# Editing an antibody Fv against a Haloechinothrix DUF732 protein

Our target was a DUF732 domain-containing protein from Haloechinothrix: MRKSGLLPVLVLAAAVSACGSDSAQDQWADELAEAGIEVNEGLTFEDMFERAEVYCDFEDKDTVAQLAEQMLSDEQESSLTAPGQDPAEAAEVYADATWEHICGSGE

We began with an antibody Fv, a pair of heavy and light variable domains: VH: QVQLQESGPGLVKPSETLSLTCTVSGYSITRVSQWNWIRQPFGKGLEWMGYINFDGNTNFNPSLKNRVTISRDTSKNQFSLKLSSVTAADTAVYYCARFSLQQLINYWGQGTTVTVSS VL: DIQMTQSPSSLSASVGDRVTITCRASQDIKRHVNWYQQKPGKAPKLLIYYAKFLDSGVPSRFSGSGSGTDYTFTISSLQPEDIATYFCQQFSLYSSTFGGGTKLEIK

Predicted starting complex, target first:
Amino acid sequence: MRKSGLLPVLVLAAAVSACGSDSAQDQWADELAEAGIEVNEGLTFEDMFERAEVYCDFEDKDTVAQLAEQMLSDEQESSLTAPGQDPAEAAEVYADATWEHICGSGE
Amino acid sequence: QVQLQESGPGLVKPSETLSLTCTVSGYSITRVSQWNWIRQPFGKGLEWMGYINFDGNTNFNPSLKNRVTISRDTSKNQFSLKLSSVTAADTAVYYCARFSLQQLINYWGQGTTVTVSS
Amino acid sequence: DIQMTQSPSSLSASVGDRVTITCRASQDIKRHVNWYQQKPGKAPKLLIYYAKFLDSGVPSRFSGSGSGTDYTFTISSLQPEDIATYFCQQFSLYSSTFGGGTKLEIK
Repeated sequence: MRKSGLLPVLVLAAAVSACGSDSAQDQWADELAEAGIEVNEGLTFEDMFERAEVYCDFEDKDTVAQLAEQMLSDEQESSLTAPGQDPAEAAEVYADATWEHICGSGE
Repeated sequence: QVQLQESGPGLVKPSETLSLTCTVSGYSITRVSQWNWIRQPFGKGLEWMGYINFDGNTNFNPSLKNRVTISRDTSKNQFSLKLSSVTAADTAVYYCARFSLQQLINYWGQGTTVTVSS
Repeated sequence: DIQMTQSPSSLSASVGDRVTITCRASQDIKRHVNWYQQKPGKAPKLLIYYAKFLDSGVPSRFSGSGSGTDYTFTISSLQPEDIATYFCQQFSLYSSTFGGGTKLEIK
């Protein structure tokens, strides 16, 4: 009669606590990373989050997406890249995240 | 690497049009950036004159009373300044500059001196 | 039309001193401020953008702060190579305005 130890239900309780690090910065960075956006050597998503505030001057999100597409395609700017991704799709994610988490509601 | 170089006449007669060209290398002027002209009278401060945007739209310093035109030639990767009806007050060093919001990379040309004299 | 009033227009200080330069905007400019260093015969060099961020390679003795209409540029410990003229610049999507400049000399 064999007792099975085959029930190692690892309950790594998603201690994804609701009170975890769900700051606007963390949500922004997570969304970008999920889209395959990477930060240049020597920089962090924190650095880029603070710098992205300048995009809130634009009249609409579509303009931000257009600028982001050129940025993500431009190796000479090299702050953010989207290796292996469609730059236009990655730029839409960037613009959405920036508008939602940095430029604030009501936009 | 991005480089900007101003060119044009160093001497312009009063009432004529000052015309300068900025040649950009290492980066296309149709990519995201504002392509600016800034001037500095000797021993004085900087005055923003205007820009042409990556999409071809322009904005100018209102204090120049519509004397400024900025244009581009994308086939030569150049943008240009015209300042009409010049006087001695327009004598300055003229800079072209690229301003990018992302890295805030500020690429400036070396500057070119323009003297307005009879 | 936004005006930038920079003060002082000139300043003498000793090596090791803390130096403070201010710019006041005629209206709220939402930290859309850059600070430049200009040495004789050269184009301005960006030091600080968006009121507080150091440009790449800029020494940490330089800093910026402010909000609304009042902005401050600080050199925490003045060095001999910091002799220059310093300018603030308000920027926006549509226009730009420079402050009048501050000529910094070493005693």

The site we followed was largely helical and rich in acids, including target Asp47, Glu50, Glu53 and Asp57. Alongside them lay Arg51, polar Thr63, Gln66 and Gln70, and the more hydrophobic Val54, Tyr55, Phe58, Leu67 and Met71. Target loops supplied Leu43, Asp74, Gln76, Glu77 and Ser79.

Residues were numbered sequentially along each chain, not by an antibody convention, and binder positions are marked heavy or light. Each variant was made from the best design so far, the parent, and compared with it. All structures and effects on binding were computed predictions, and none was measured.

Variant 1. Bottom line on light Lys30Arg: predicted binding was about the same. This edit in CDR-L1 kept the positive charge but spread it over a broader, flatter group. Neither design could be placed reliably on the target, so there were no contacts to compare, and the starting design remained the parent.

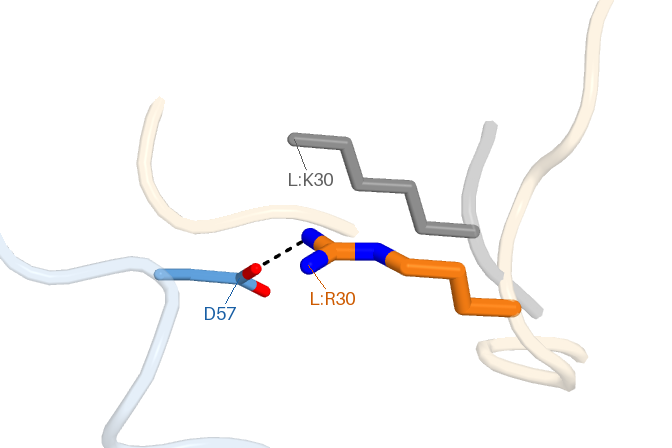
Light Lys30Arg is shown with target Asp57, with the old side chain in gray, the new one in orange and the target in blue. Each close-up shows one of several predicted models, with close polar atoms joined by dashes; a bond that most other predictions lack is treated as absent in the text.

Variant 2. With light Tyr94Trp, the binder was predicted to hold the target about as firmly. The aromatic side chain in CDR-L3 grew larger and lost its hydroxyl. The binder's placement stayed uncertain, and the edit was not kept.

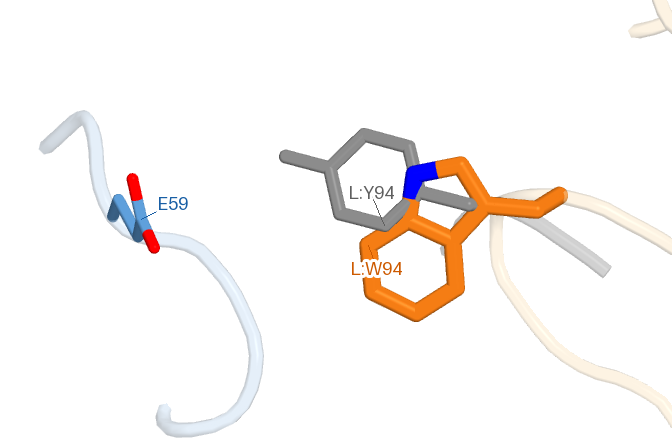
Light Tyr94Trp is shown with target Glu59.

Variant 3. The heavy Leu101Thr/light Tyr50Asp/light Phe53Leu variant's predicted affinity for the target decreased. These edits removed hydrophobic bulk from CDR-H3 and CDR-L2 and added an acid, plausibly a poor match for an acidic target. Without a dependable pose, and with all three made together, we could not assign the loss to any one. The parent stayed.

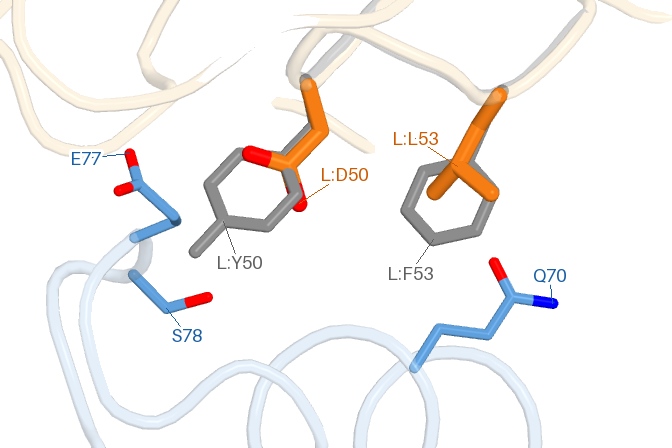
Light Tyr50Asp/Phe53Leu is shown with target Gln70, Glu77 and Ser78, with the old binder laid onto the new pose.

Variant 4. Bottom line on heavy Ile105Lys: greatly improved predicted binding. The complex now had a pose we could interpret, yet the new lysine in CDR-H3 made no consistent contact with the target, so direct contacts did not explain the gain. A positive charge may have suited the acidic surface at a distance, or the edit may have changed how the loop sat. This variant became the parent.

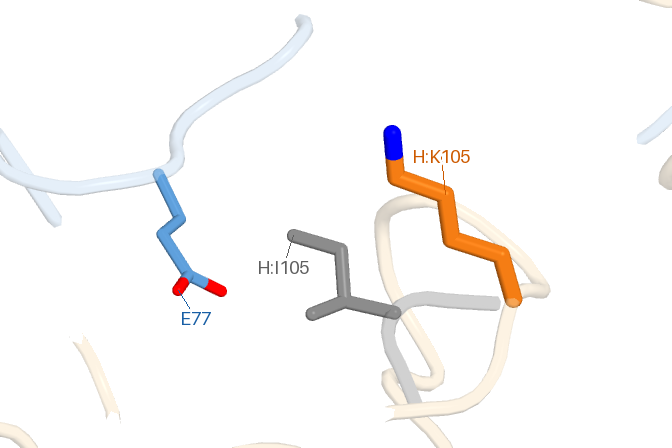
Heavy Ile105Lys is shown with target Glu77.

Variant 5. With light Lys30Arg, now on the new parent, the binder was expected to hold the target about as firmly. The lysine had only grazed target Glu53, whereas arginine rested against it and formed a salt bridge with target Asp57. Heavy Gln103 also met target Glu77. The extra contacts brought no clear benefit, perhaps because an exposed salt bridge barely repays the cost of displacing water. The edit was dropped.

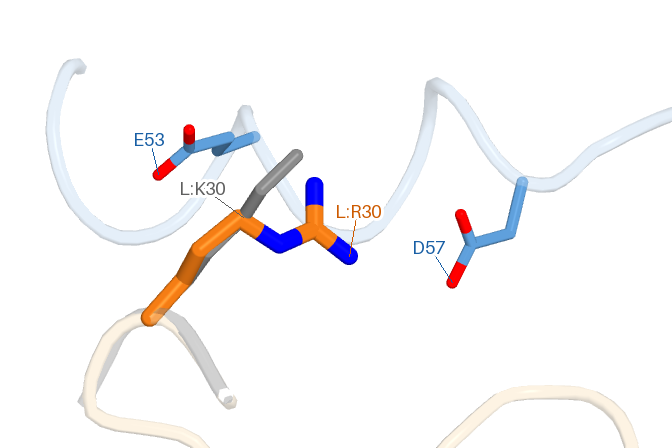
Light Lys30Arg is shown with target Glu53 and Asp57.

Variant 6. The heavy Tyr107Asp variant's computed affinity was essentially maintained. Neither side chain at this CDR-H3 position engaged the target consistently, which probably explained the tolerance for such different chemistry. Elsewhere, heavy Gln102 gained a hydrogen bond to the backbone of target Glu77, while heavy Arg31 lost its packing against target Asp74. We kept the parent.

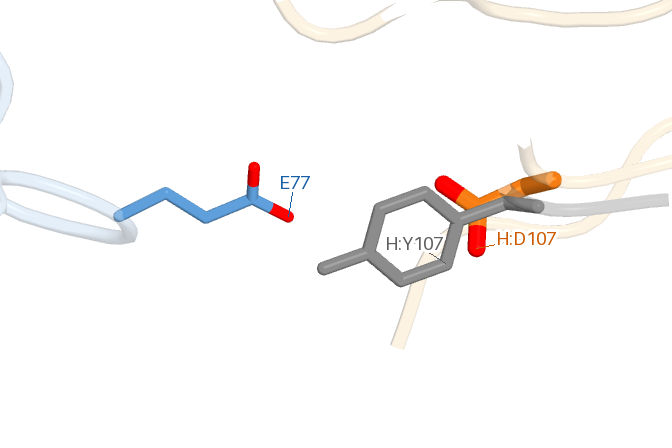
Heavy Tyr107Asp is shown with target Glu77.

Variant 7. Bottom line on heavy Gly26Ser: modelled binding was largely unaffected. The glycine in CDR-H1 had made a backbone hydrogen bond to target Gln76, which the serine merely brushed. Meanwhile, heavy Gln103 gained packing against target Glu77. Either the lost bond mattered little or the changes offset each other, and the edit was not carried forward.

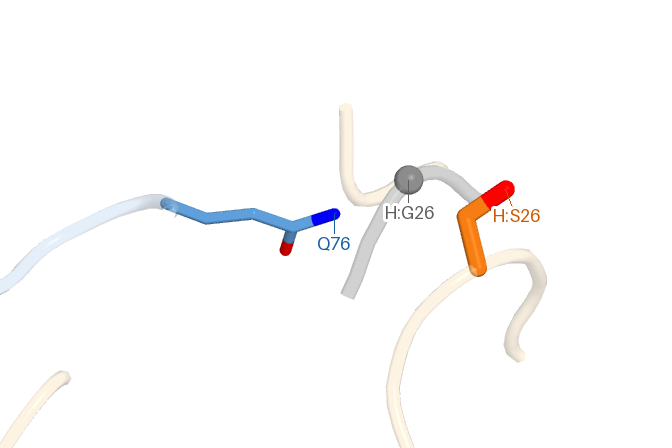
Heavy Gly26Ser is shown with target Gln76.

Variant 8. With heavy Gln102Phe/light Lys30Ser/light His32Tyr, the binder was predicted to hold the target less firmly. In CDR-H3, heavy position 102 switched its packing from target Met71 to Tyr55. In CDR-L1, light position 30 lost its faint touch on target Glu53, and light position 32 left target Val54 to pack against Arg51 and hydrogen-bond to its backbone. Heavy Leu101 also lost its backbone hydrogen bond to target Tyr55, and heavy Leu104 came off target Arg51. The larger rings may have displaced useful CDR-H3 contacts, but no edit was isolated here. The parent stayed.

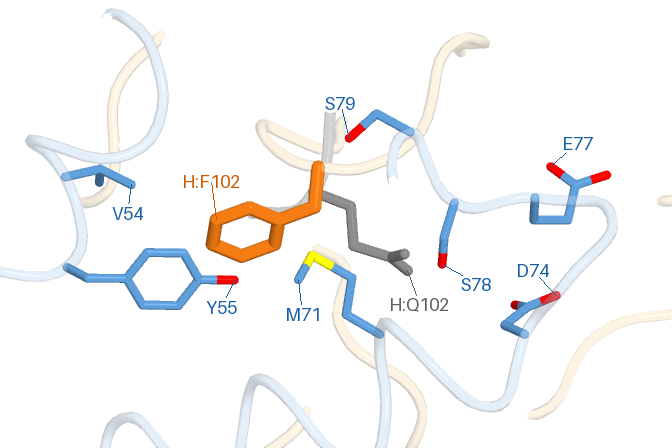
Heavy Gln102Phe is shown with target Val54, Tyr55, Met71, Asp74, Glu77, Ser78 and Ser79.

Variant 9. The heavy Phe54Trp/light Tyr50Pro/light Leu93Tyr variant's predicted affinity increased. In CDR-H2, heavy Trp54 packed against target Thr63, where phenylalanine had only skimmed target Gln70. In CDR-L2, light Pro50 lay against target Arg51, giving up the tyrosine's packing against target Glu50 and its hydrogen bond to that backbone. In CDR-L3, light Tyr93 kept leucine's contacts with target Asp57 and Phe58 but not Val54. The heavy loops adjusted too: heavy Tyr27 left target Asp74 and Glu77 for a hydrogen bond to Gln70, heavy Arg31 left target Asp74, and heavy Gln102 and Gln103 met target Leu67 and Glu77, respectively. This comparison could not divide the credit, and all three edits entered the parent.

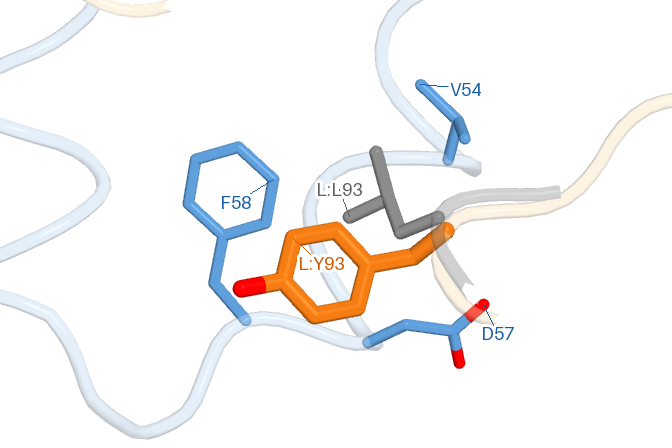
Light Leu93Tyr is shown with target Val54, Asp57 and Phe58.

Variant 10. Bottom line on heavy Leu104Glu: much poorer predicted binding. This CDR-H3 leucine had packed against target Arg51 and Val54. The glutamate instead lay against target Ser78 and Ser79, hydrogen-bonding to the latter's side chain and backbone. Heavy Trp54 gained contact with target Leu67, but heavy Gln102 lost it, and the hydrogen bonds from heavy Tyr27 to target Gln70 and from the heavy Leu101 backbone to target Tyr55 disappeared. A charged group probably could not replace leucine's nonpolar packing, and the surrounding interface shifted. The edit was rejected.

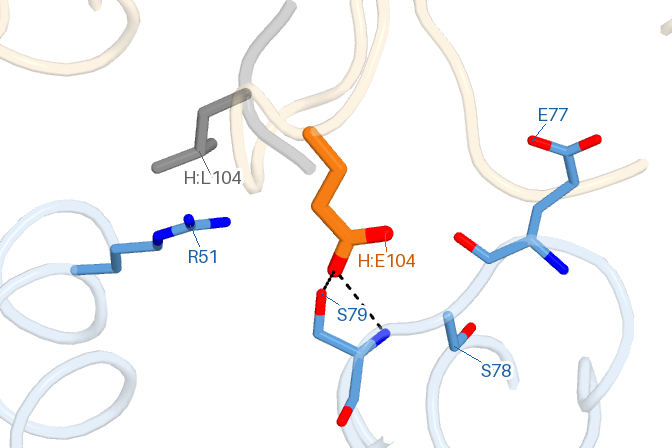
Heavy Leu104Glu is shown with target Arg51, Glu77, Ser78 and Ser79, with the old binder laid onto the new pose.

Variant 11. With light His32Asn, the binder was modelled as holding the target about as firmly. The CDR-L1 histidine had rested on target Glu53 and Val54, while the smaller asparagine scarcely reached Val54. Heavy Tyr27 gained packing against target Glu77. The ring's contacts therefore seemed dispensable or replaceable, but with no clear gain, the parent kept its histidine.

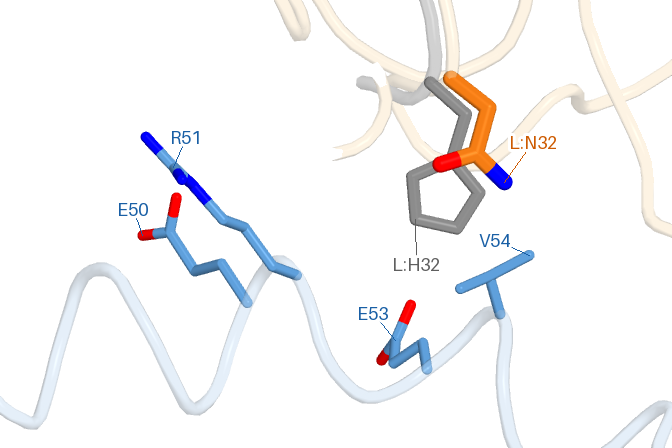
Light His32Asn is shown with target Glu50, Arg51, Glu53 and Val54.

Variant 12. The light Lys30Ser variant's computed affinity increased. Serine, like lysine, only grazed target Glu53, so the contacts did not explain the improvement. A short side chain may have been easier to accommodate at this edge than lysine or arginine. The same edit had been part of variant 8, which suggested that its companions or the earlier parent accounted for that loss. This time it was carried forward.

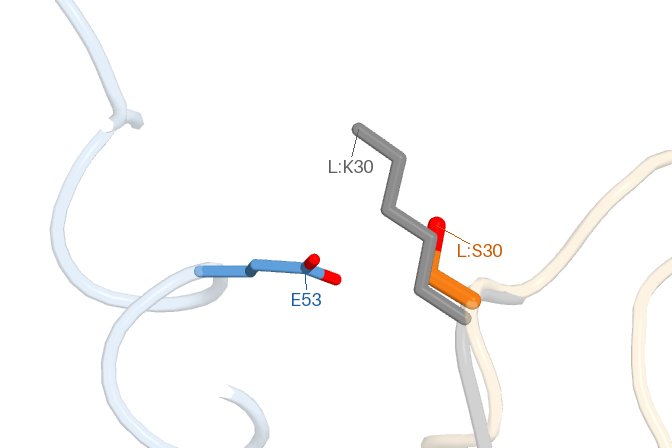
Light Lys30Ser is shown with target Glu53.

Variant 13. Bottom line on light Pro50Tyr: far poorer predicted binding. The restored tyrosine kept proline's contact with target Arg51, packed against target Glu50 and hydrogen-bonded to its backbone. Light Lys52 even gained a salt bridge to that glutamate, although light Tyr94 came off target Asp57. This reversal isolated one edit from variant 9 and showed that proline mattered in this parent. Its compact, rigid ring may have let the light loops seat better together. Proline stayed.

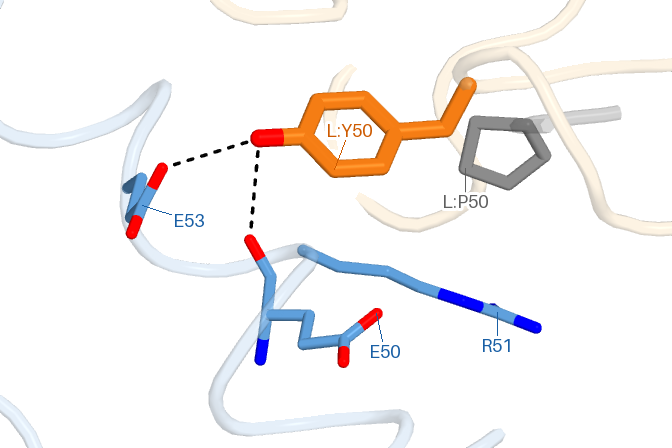
Light Pro50Tyr is shown with target Glu50, Arg51 and Glu53.

Variant 14. With light Tyr93Leu, the binder was expected to hold the target less firmly. Both side chains packed against target Asp57 and Phe58, and the losses appeared on the other chain. Heavy Val32 left target Gln66, heavy Trp54 left target Thr63, and heavy Leu101 left target Phe58. The tyrosine may thus have helped position the heavy loops, and it was retained.

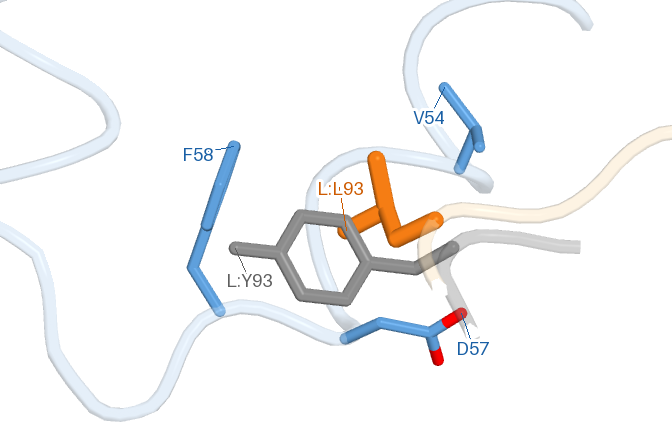
Light Tyr93Leu is shown with target Val54, Asp57 and Phe58.

Variant 15. The heavy Ser33Gly/light Ser30Arg/light Pro50Tyr variant's predicted affinity decreased sharply. Heavy position 33, in CDR-H1, had no lasting target contact either way. Light Arg30 replaced serine's faint touch on target Glu53 with a hydrogen bond to its backbone and a salt bridge to target Asp57. Light Tyr50 again added contacts with target Glu50, as did light Lys52, while light Tyr49 and Phe53 met target Arg51. However, light Phe53 left target Leu43, and both light Tyr93 and Tyr94 left target Asp57. Light Pro50Tyr had caused a large loss alone and could have sufficed here, leaving the other edits' effects unresolved. None was kept.

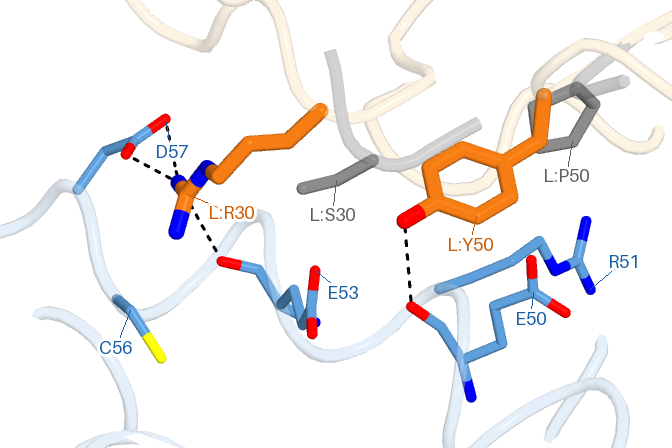
Light Pro50Tyr/Ser30Arg is shown with target Glu50, Arg51, Glu53, Cys56 and Asp57.

The best design overall was variant 12: VH: QVQLQESGPGLVKPSETLSLTCTVSGYSITRVSQWNWIRQPFGKGLEWMGYINWDGNTNFNPSLKNRVTISRDTSKNQFSLKLSSVTAADTAVYYCARFSLQQLKNYWGQGTTVTVSS VL: DIQMTQSPSSLSASVGDRVTITCRASQDISRHVNWYQQKPGKAPKLLIYPAKFLDSGVPSRFSGSGSGTDYTFTISSLQPEDIATYFCQQFSYYSSTFGGGTKLEIK

It carried heavy Phe54Trp/Ile105Lys and light Lys30Ser/Tyr50Pro/Leu93Tyr. It was predicted to bind far better than the starting design, although confidence in its modelled interface was only moderate.

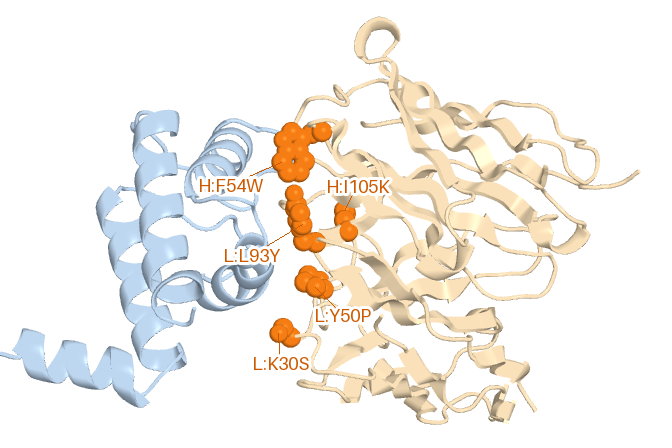
The whole final complex is shown with the target in pale blue, the binder in pale orange and the side chains that differ from the start as orange spheres.

So what did this target want from a binder? The predictions favored nonpolar CDR-H3 side chains against the helical surface, with heavy Leu104 on target Arg51 and Val54, and heavy Leu101 on target Phe58 and Leu67, its backbone bonded to Tyr55. They also favored lysine over isoleucine at heavy 105, despite its lack of a stable contact. On the light chain, they preferred a compact proline at 50 against target Arg51, an aromatic tyrosine at 93 against target Asp57 and Phe58, and a small serine at 30.

Around those positions, heavy Tyr27, Arg31 and Val32 gathered on target Gln70, and heavy Trp54 met target Thr63. Salt bridges joined heavy Arg98 to target Glu77, light Arg31 to target Glu50, and light Lys52 to target Asp47. These belonged to the favored model, but none was tested alone.

The predictions argued most strongly against an acid at heavy 104 and a return to tyrosine at light 50, and also against leucine at light 93. Added hydrogen bonds and salt bridges were a poor guide on their own. The favored design kept CDR-H3 and CDR-L3 seated together on the target's helical surface.